Substitutions in a minibinder against a right-handed beta helix protein

The target was a bacterial right-handed beta helix domain-containing protein, possibly one domain of it.

Target sequence: MMKEDISIIIKTNWNSENQNFNEIPWDYTPPTFYTAENLQIKSGGRAIIMAGSDNVVRNNTIEVDGRTAVYLYGPRSLVEGNTFIVHMDPRDKAPLPAILKLRDADGSIIRNNRFIVKRSGLFRKKEEEPQAGINLLESKGVVIEGNVFEQVALPVRKDAASTTAESGNTSQGGR

Starting binder sequence: MLEATIELRSSSGEVQTYVILADSPDQDSGSFIELYIEFAGRNFLARARVKDGRLRVKVEEIDPDDD

The two are predicted to dock like this:
């Protein structure tokens, strides 16, 4: 019988010292950014979703089972120095998703990441659509540089509205 | 800079800690971050957003099959 012995402790830094916030004109809305860095995340599904501008995903190790690891919505995201590990079961009937998906992400930078697909078992079924590393939707001026793709069939997928500047990426064992 | 620390601890002594950082408050933004975490064979969703100058965090156990 499963035990219910997991405690969850949440600590935040709420204080009146948010005086910087009170000194900002109320008609000013600065970009909100979130930073996920130096994390070790293991998930049975996706791992991170961020919405907003100027968000940062840096130096994480993210391990997921057959799902998109990270979804980012909004401009000027920075994705750098991460290791993404996706475990694929050839018996899954769902289409293979992208490891990293960006939408409305103009001016984002994806650099110096490792994208790793691991396929269990001896049998590999033919994929109807190749496994993408990075999938871009409606995202212009995205820099993709210095990334390593291991066993990723399609390092970069982009729709007609997306543009990229790609350099220094390497792909090993894909297709 | 706003900071939230999430600590998951099992009765067997396993501990995982996650830190979420957020910049200036955004009172009406749809901005957010979600972390999906497997810990001790169970799955959790941590949701955070900045509201009213505070980084607000909720963590709940989820069924991973709900995707």
């Amino acid at each position: 019988m499963m035990k219910e012995d997991i405690s969850i402790i949440i600590k935040t830094n709420w204080n009146s010292e948010n005086q910087n916030f009170n000194e900002i004109p109320w008609d000013y809305t600065p970009p909100t950014f979130y930073t996920a860095e130096n994390l070790q995340i293991k998930s049975g599904g996706r791992a991170i979703i961020m919405a907003g501008s100027d968000n940062v995903v840096r130096n994480n190790t993210i391990e997921v089972d057959g799902r998109t690891a990270v979804y980012l919505y909004g401009p000027r995201s920075l994705v750098e120095g991460n290791t993404f590990i996706v475990h694929m079961d050839p018996r899954d009937k769902a289409p293979l998703p992208a490891i990293l998906k960006l939408r409305d992400a103009d001016g984002s930078i994806i650099r110096n990441n490792r994208f790793i697909v691991k396929r269990s078992g001896l049998f590999r079924k033919k994929e109807e659509e190749p496994q993408a590393g990075i999938n871009l939707l409606e995202s212009k001026g995205v820099v993709i540089e210095g990334n390593v793709f291991e066993q990723v069939a399609l390092p970069v997928r982009k729709d007609a509205a997306s543009t990229t500047a790609e350099s220094g990426n390497t792909s090993q064992g894909g297709r | 800079m706003l900071e939230a620390t999430i600590e998951l601890r099992s009765s067997s002594g396993e501990v995982q800690t996650y830190v979420i950082l957020a910049d200036s408050p955004d009172q009406d933004s749809g901005s957010f971050i979600e972390l999906y975490i497997e810990f001790a064979g169970r799955n959790f969703l941590a949701r955070a957003r900045v509201k009213d100058g505070r980084l607000r965090v909720k963590v709940e156990e989820i069924d991973p099959d709900d995707d």

All structures and binding outcomes here were predicted, and nothing was measured.

Trial 1. Y18I and E34F changed the binder's second and third strands. Tyr18 had rested against target Ile41, and Glu34 had formed a backbone hydrogen bond with target Ile49. The predicted effect on binding was strongly detrimental, and the starting design remained the running best. The variant could not be placed reliably on the target. Isoleucine may have lacked tyrosine's reach, or the phenylalanine ring may have crowded the paired strands.

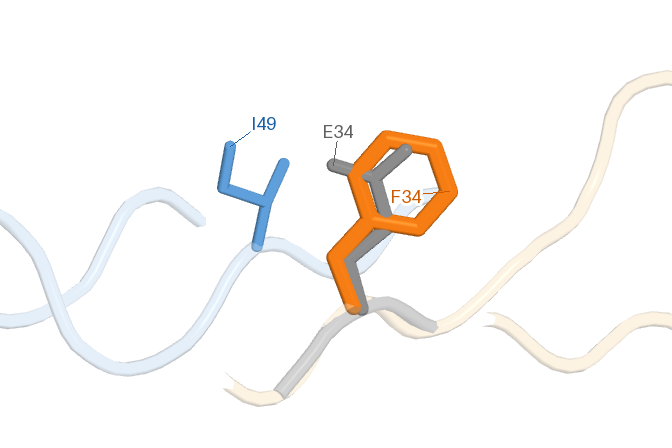
E34F beside target Ile49, with the old side chain in gray, the new one in orange and the target in blue. Only one of the repeated predictions is pictured each time, with dashes for its possible hydrogen bonds; the text follows the consensus of the predictions, so the two can differ.

Trial 2. I33V, I37T and F39G all fell in the binder's third strand. Ile33 had lain against target Tyr34 and Met50, Ile37 had grazed target Lys42, and Phe39 had covered target Ile6. The variant was predicted to bind less tightly than the running best and was dropped. Its binding position was uncertain. Every substitution removed nonpolar surface, and glycine could also have loosened the strand.

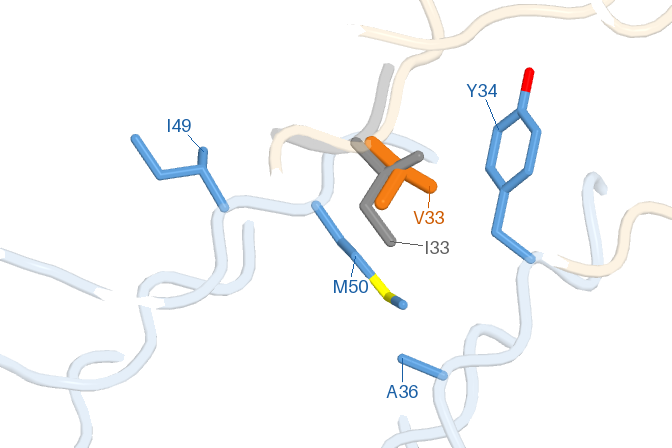
I33V with target Tyr34, Ala36, Ile49 and Met50.

Trial 3. S11E, F32L and R42M were combined. Binder loop residue Ser11 had paired with the backbone of target Asp5, Phe32 had contacted target Ile49 and Ala51, and Arg42, in the fourth strand, had leaned on target Ile6. Predicted affinity fell sharply relative to the running best, and the variant was discarded. No dependable complex emerged. A glutamate near target Glu4 and Asp5 might have been repelled, especially with the arginine's charge gone, though losing the aromatic ring could have mattered as much.

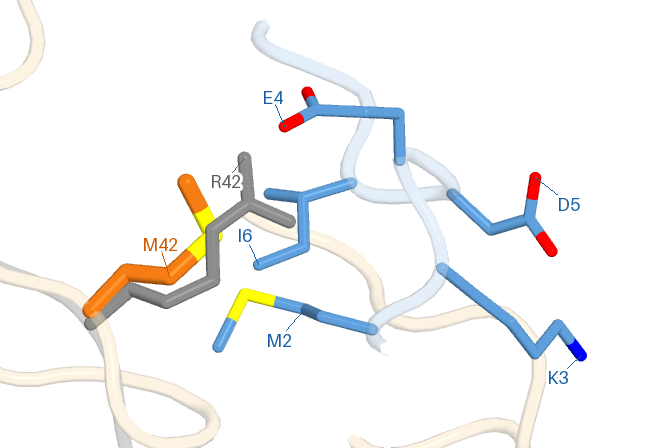
R42M, laid onto the earlier design's pose, with target Met2 through Ile6.

Trial 4. L21K and A22K changed the binder's second strand, and E34A its third. Leu21 had met target Thr35 through both backbone and side chain, Ala22 had touched target Tyr34, and Glu34 had paired with target Ile49. The computed effect on binding was favorable, and all three were carried forward. Lys21 kept the backbone bond and added a salt bridge to target Glu37, Lys22 lay along target Thr32 and Tyr34, and Ala34 preserved the strand pairing. Binder Ser31 and Val50 lost some contact with target Tyr34. The new charge pair plausibly helped, although no substitution was tested alone.

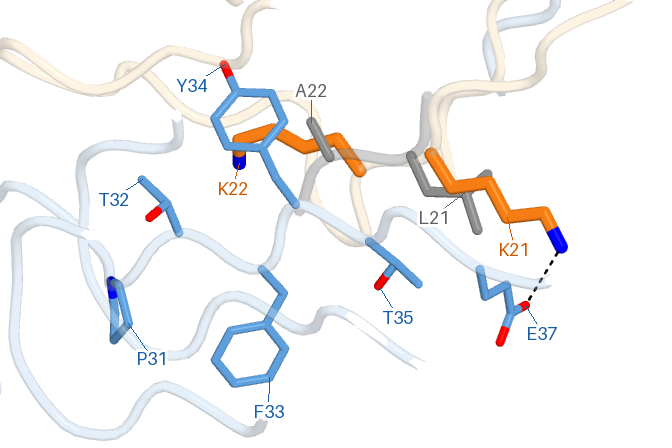
L21K and A22K with target Pro31 through Thr35 and Glu37.

Trial 5. A4S and R9L altered the binder's first strand, and D67E its C-terminus. Ala4 had brushed target Lys11 and Thr12, Arg9 had hydrogen-bonded to target Ser7, and Asp67 had formed a salt bridge with target Arg46. The modelled complex bound less tightly than the running best, so none was kept. Ser4 gained a hydrogen bond to target Thr12, but Leu9 retained only the backbone pairing and Glu67 lost the salt bridge. Binder Glu14 also came near target Glu4. The poorer charge matching may have outweighed the added bond.

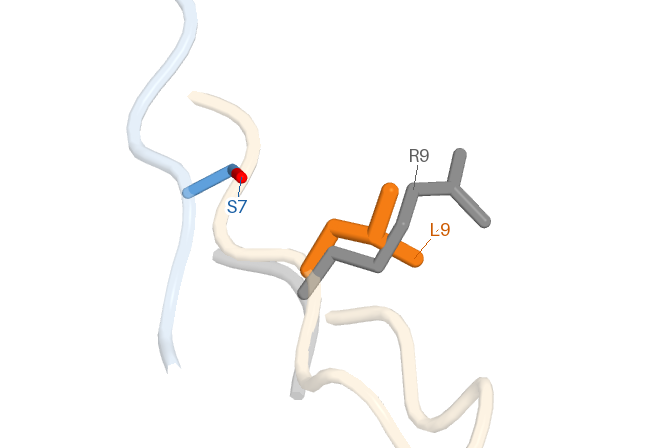
R9L beside target Ser7.

Trial 6. E3T, T5M and F39V came together. In the binder's first strand, Glu3 and Thr5 had paired with the backbones of target Asn13 and Lys11, while Phe39 had covered target Ile6. Expected affinity fell relative to the running best, which was retained. Both backbone pairings survived and Met5 added contact with target Lys11, but Val39 scarcely reached target Ile6. As with glycine in trial 2, a smaller residue at 39 may have left that isoleucine poorly covered.

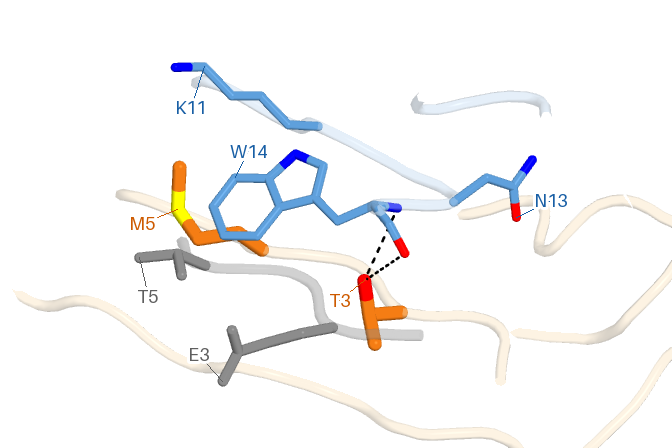
T5M and E3T with target Lys11, Asn13 and Trp14.

Trial 7. P25S, F32V and R54I were introduced. Binder loop residue Pro25 had lightly touched target Phe21, Phe32 had sat against target Ile49 and Ala51, and Arg54, in the fifth strand, had lain against target Trp14. The predicted effect on binding was severely detrimental, and the set was dropped. The variant found no trustworthy position. Valine and isoleucine may have been too short to replace the ring at 32 and the long arginine at 54.

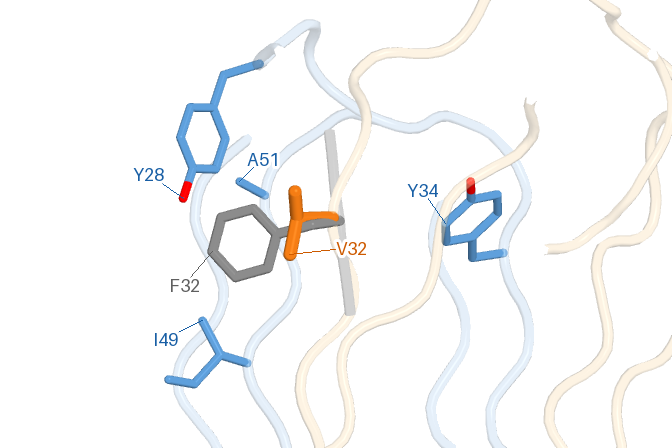
F32V with target Tyr28, Tyr34, Ile49 and Ala51.

Trial 8. S11H, S29T and S31Q enlarged three binder loop serines. Ser11 had paired with the backbone of target Asp5, Ser29 had made no consistent target contact, and Ser31 had touched target Thr32. The variant was computed to bind much less tightly than the running best and was set aside. Its placement was unresolved. These loops may have had little room for larger side chains, which would also fit S11E in trial 3.

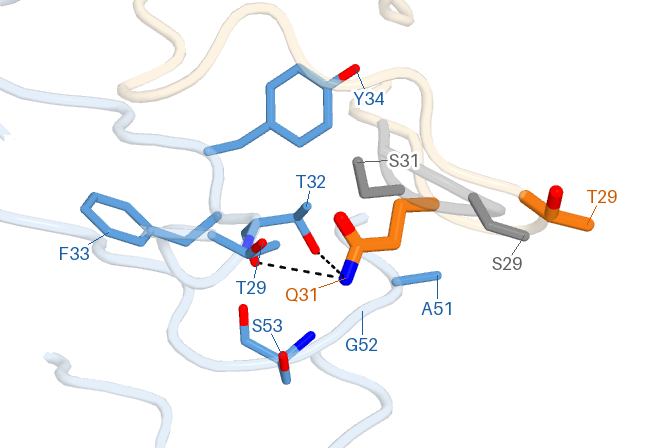
S31Q and S29T with target Thr29, Thr32 through Tyr34, and Ala51 through Ser53.

Trial 9. I6E was paired with F39L. Binder Ile6, in the first strand, had only skimmed target Ile9, and Phe39 had rested on target Ile6. Predicted affinity fell steeply relative to the running best, and neither was kept. No reliable complex was obtained. Glutamate probably suited the target's run of isoleucines poorly, and leucine, like the other replacements at 39, offered less surface than phenylalanine.

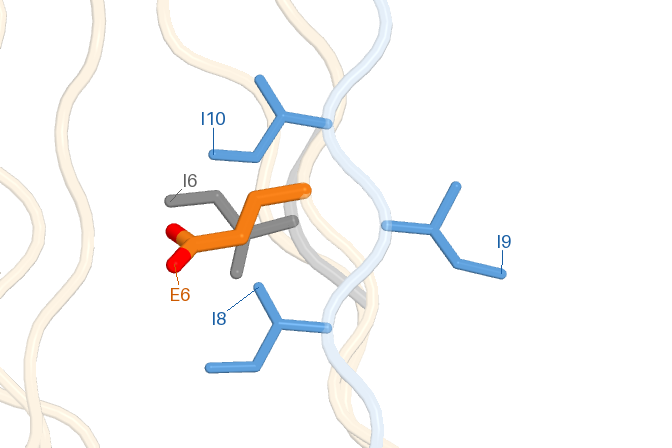
I6E with target Ile8, Ile9 and Ile10.

Trial 10. L8R and F32W changed two hydrophobic binder residues. Leu8 had contacted target Ile8 from the first strand, and Phe32 had contacted target Ile49 and Ala51. The modelled effect on binding was strongly detrimental, leaving the running best unchanged. The binding arrangement could not be established. Arginine may have put charge into a nonpolar patch, or tryptophan may have been too bulky for phenylalanine's place.

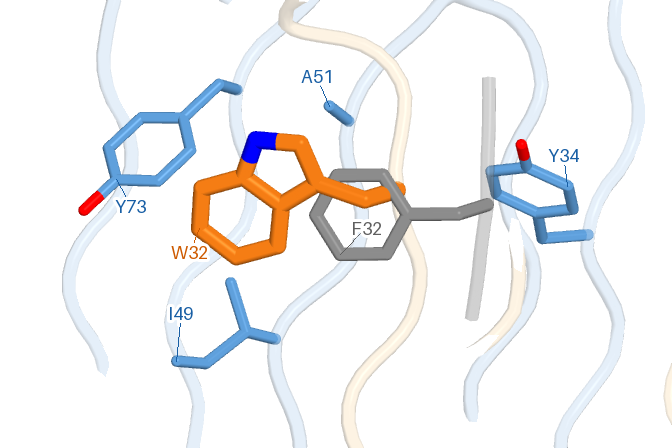
F32W with target Tyr34, Ile49, Ala51 and Tyr73.

Trial 11. D23S and D26Y replaced two aspartates in the loop after the binder's second strand. Asp23 had touched target Phe33 and paired with its backbone, and Asp26 had lain against target Phe21 and Pro30. The variant was predicted to bind much more tightly and became the running best. Ser23 kept the backbone bond, while Tyr26 spread across target Phe21, Ile24 and Pro30. Binder Met1, Glu3 and Lys22 also gained hydrogen bonds. An aromatic ring likely suited this nonpolar patch better than a carboxylate, though removing the charge at 23 may have shared the credit.

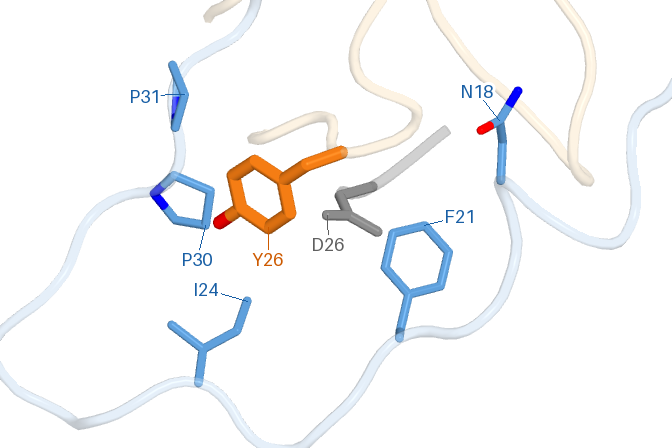
D26Y with target Asn18, Phe21, Ile24, Pro30 and Pro31.

Trial 12. L8T, I37A and D65N were combined. Binder Leu8 had by now only grazed target Ser7 and Ile8, Ile37 had brushed target Lys42, and Asp65, in the tail, had formed a salt bridge and a hydrogen bond with target Arg67. Computed affinity stayed about level with the running best, which was retained. Thr8 settled against target Ile8, Ala37 remained peripheral, and Asn65 kept only the hydrogen bond. New contacts from binder Tyr18 and Leu35 to target Leu39 through Ile41 may have offset the lost salt bridge, or that bridge may have contributed little.

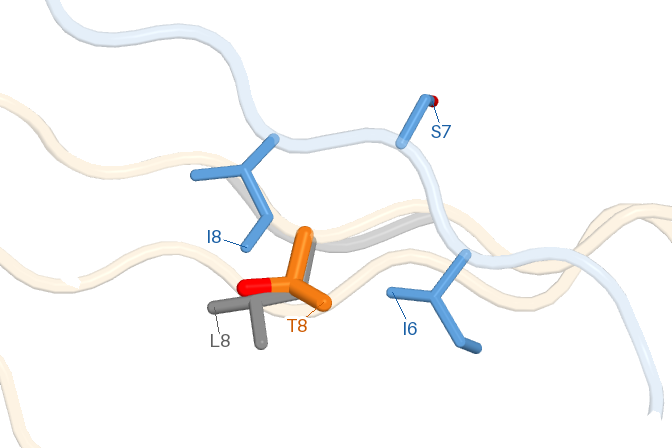
L8T with target Ile6, Ser7 and Ile8.

Trial 13. F32P was paired with R54Q. Binder Phe32 had contacted target Ile49 and Ala51, and Arg54 had hydrogen-bonded to target Thr12 while lying along target Asn13 and Trp14. The predicted effect on binding was detrimental, and both were dropped. Pro32 kept a backbone bond to target Ala51 but shifted its side-chain contacts to target Thr32 and Tyr34. Gln54 retained only target Trp14. Either loss could have accounted for the result.

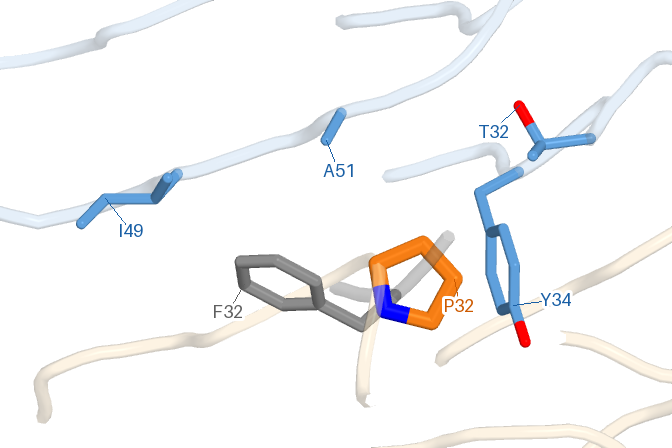
F32P with target Thr32, Tyr34, Ile49 and Ala51.

Trial 14. K21R, E38D and R54Q were introduced. Binder Lys21 had formed the salt bridge to target Glu37, Glu38 had lain along target Lys42 and Ser43 in the third strand, and Arg54 had engaged target Thr12 through Trp14. The modelled complex bound less tightly than the running best and was not pursued. Arg21 preserved the salt bridge, and Asp38 kept its contacts and added a hydrogen bond to target Gly44, which binder Asn43 and Pro64 no longer engaged. Gln54 hardly reached target Trp14. With trial 13, this pointed to the loss of Arg54 as a likely cost.

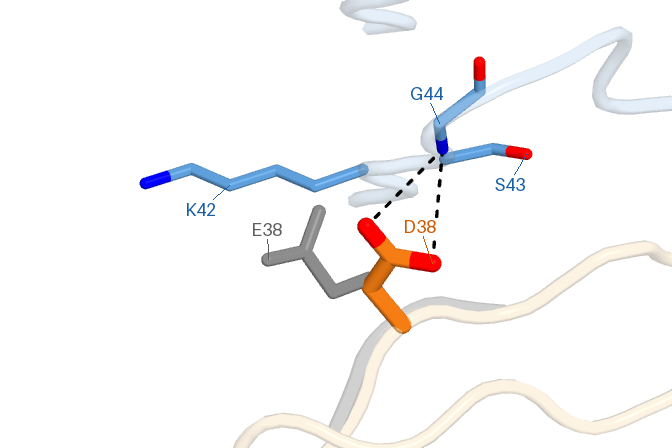
E38D with target Lys42, Ser43 and Gly44.

Trial 15. P25L and A34Q came together. Binder Pro25 had touched target Asn18, and Ala34 had paired with the backbone of target Ile49. Expected affinity stayed roughly level with the running best, and neither was adopted. Both new residues reproduced the old contacts, and binder Tyr26 additionally reached target Thr32. Position 34 worked through its backbone, which may explain why alanine and glutamine seemed interchangeable, although phenylalanine had been part of a large predicted loss.

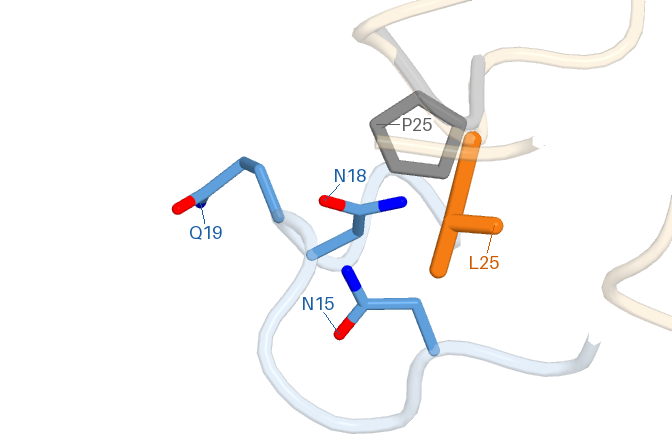
P25L with target Asn15, Asn18 and Gln19.

Trial 16. L8Q was combined with G53H. Binder Leu8 had skimmed target Ser7 and Ile8, and Gly53, in a loop, had lightly touched target Asn13 through Asn15 and Gln19. The computed effect on binding was detrimental, so the running best stood. Gln8 made only faint contacts, while His53 lay against target Trp14 and paired with the backbone of target Asn15. However, binder Pro25 lost target Asn18 and Tyr26 lost target Ile24. Histidine may have displaced the neighboring loop, or glutamine may have been too long and polar for a site that tolerated threonine.

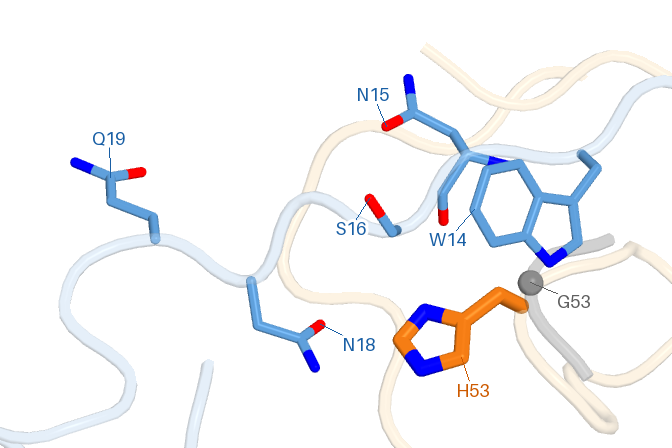
G53H with target Trp14, Asn15, Ser16, Asn18 and Gln19.

Trial 17. E3D, P25R and Y26F were introduced. Binder Glu3 had hydrogen-bonded to target Asn13, Pro25 had touched target Asn18, and Tyr26 had covered target Phe21, Ile24 and Pro30. The variant was predicted to bind far less tightly than the running best and was discarded. Asp3 kept only the backbone pairing, Arg25 just brushed target Asn15, and Phe26 no longer reached target Ile24. Binder Ser24 also lost its hold on target Pro31 and Phe33. The loop seemed to have seated less well, but the loss could not be assigned to one substitution.

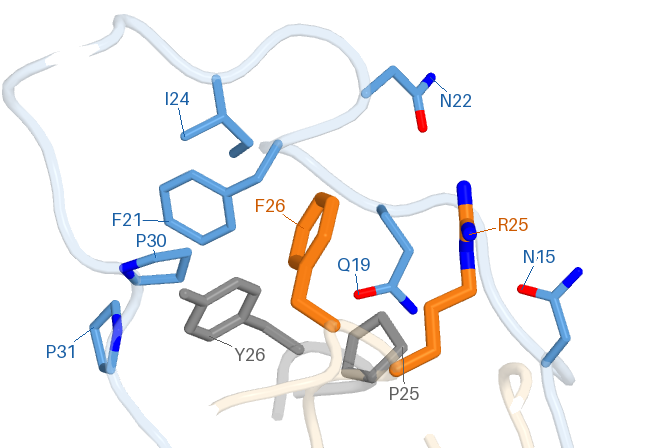
Y26F and P25R with target Asn15, Gln19, Phe21, Ile24, Pro30 and Pro31.

Trial 18. I37V, D52N and V59K were combined. Binder Ile37 had grazed target Lys42, loop residue Asp52 had brushed target Trp14 and Gln19, and Val59, in the fifth strand, had rested on target Ile8 and Ile10. Predicted affinity rose relative to the running best, and all three were kept. Val37 and Asn52 remained peripheral, and Lys59 contacted the same two isoleucines, presumably through its hydrocarbon stem. Binder Ile6 gained contact with target Ile10, while Val50 lost a hydrogen bond to target Tyr34. These small shifts did not clearly explain the gain.

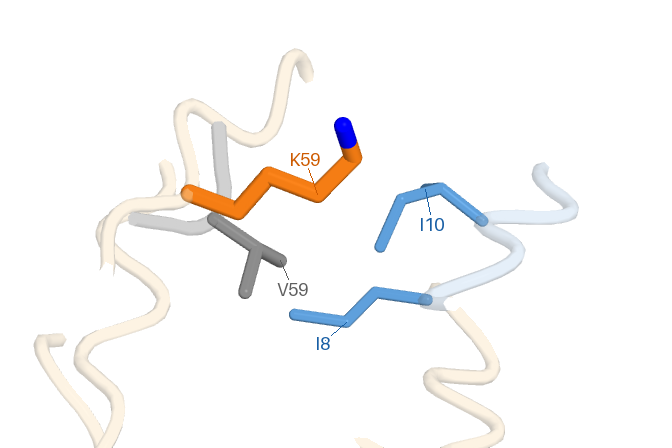
V59K with target Ile8 and Ile10.

The best design overall came from trial 18 and carried L21K, A22K, D23S, D26Y, E34A, I37V, D52N and V59K. It was predicted to bind far better than the starting design, with a confidently modelled interface.

Final binder sequence: MLEATIELRSSSGEVQTYVIKKSSPYQDSGSFIALYVEFAGRNFLARARVKNGRLRVKKEEIDPDDD

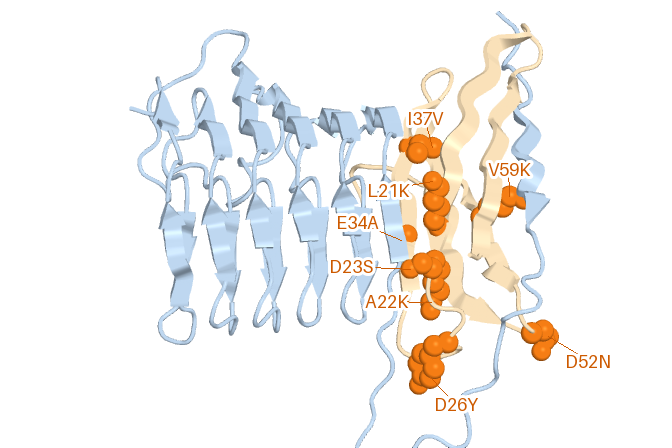
The final complex, with the target in pale blue, the binder in pale orange and side chains that differ from the start as orange spheres.

The predictions favored a binder that paired its backbone with several target segments: binder positions 3 to 11 along target Asn13 to Asp5, positions 21 and 23 with target Thr35 and Phe33, and positions 32 to 38 with target Ala51, Ile49, Ala47 and Lys42. Around this framework they favored nonpolar cover, with binder Phe32 on target Ile49 and Ala51, Phe39 on target Ile6, and Tyr26 on the patch around target Ile24 and Pro30. Long, positive side chains suited binder position 21, opposite target Glu37, and position 54, where arginine spanned target Thr12 to Trp14. Binder Asp67 supplied a matching charge for target Arg46, and lysine's stem was accepted at position 59.

The predictions argued against replacing binder Phe32, Phe39 or Arg54, enlarging the loop serines at 11 and 31, or placing charges at 6 and 8 beside the target's isoleucines. Modest changes at 34 and 37 appeared tolerable. Because every trial combined substitutions, these preferences remain inferences from groups of changes.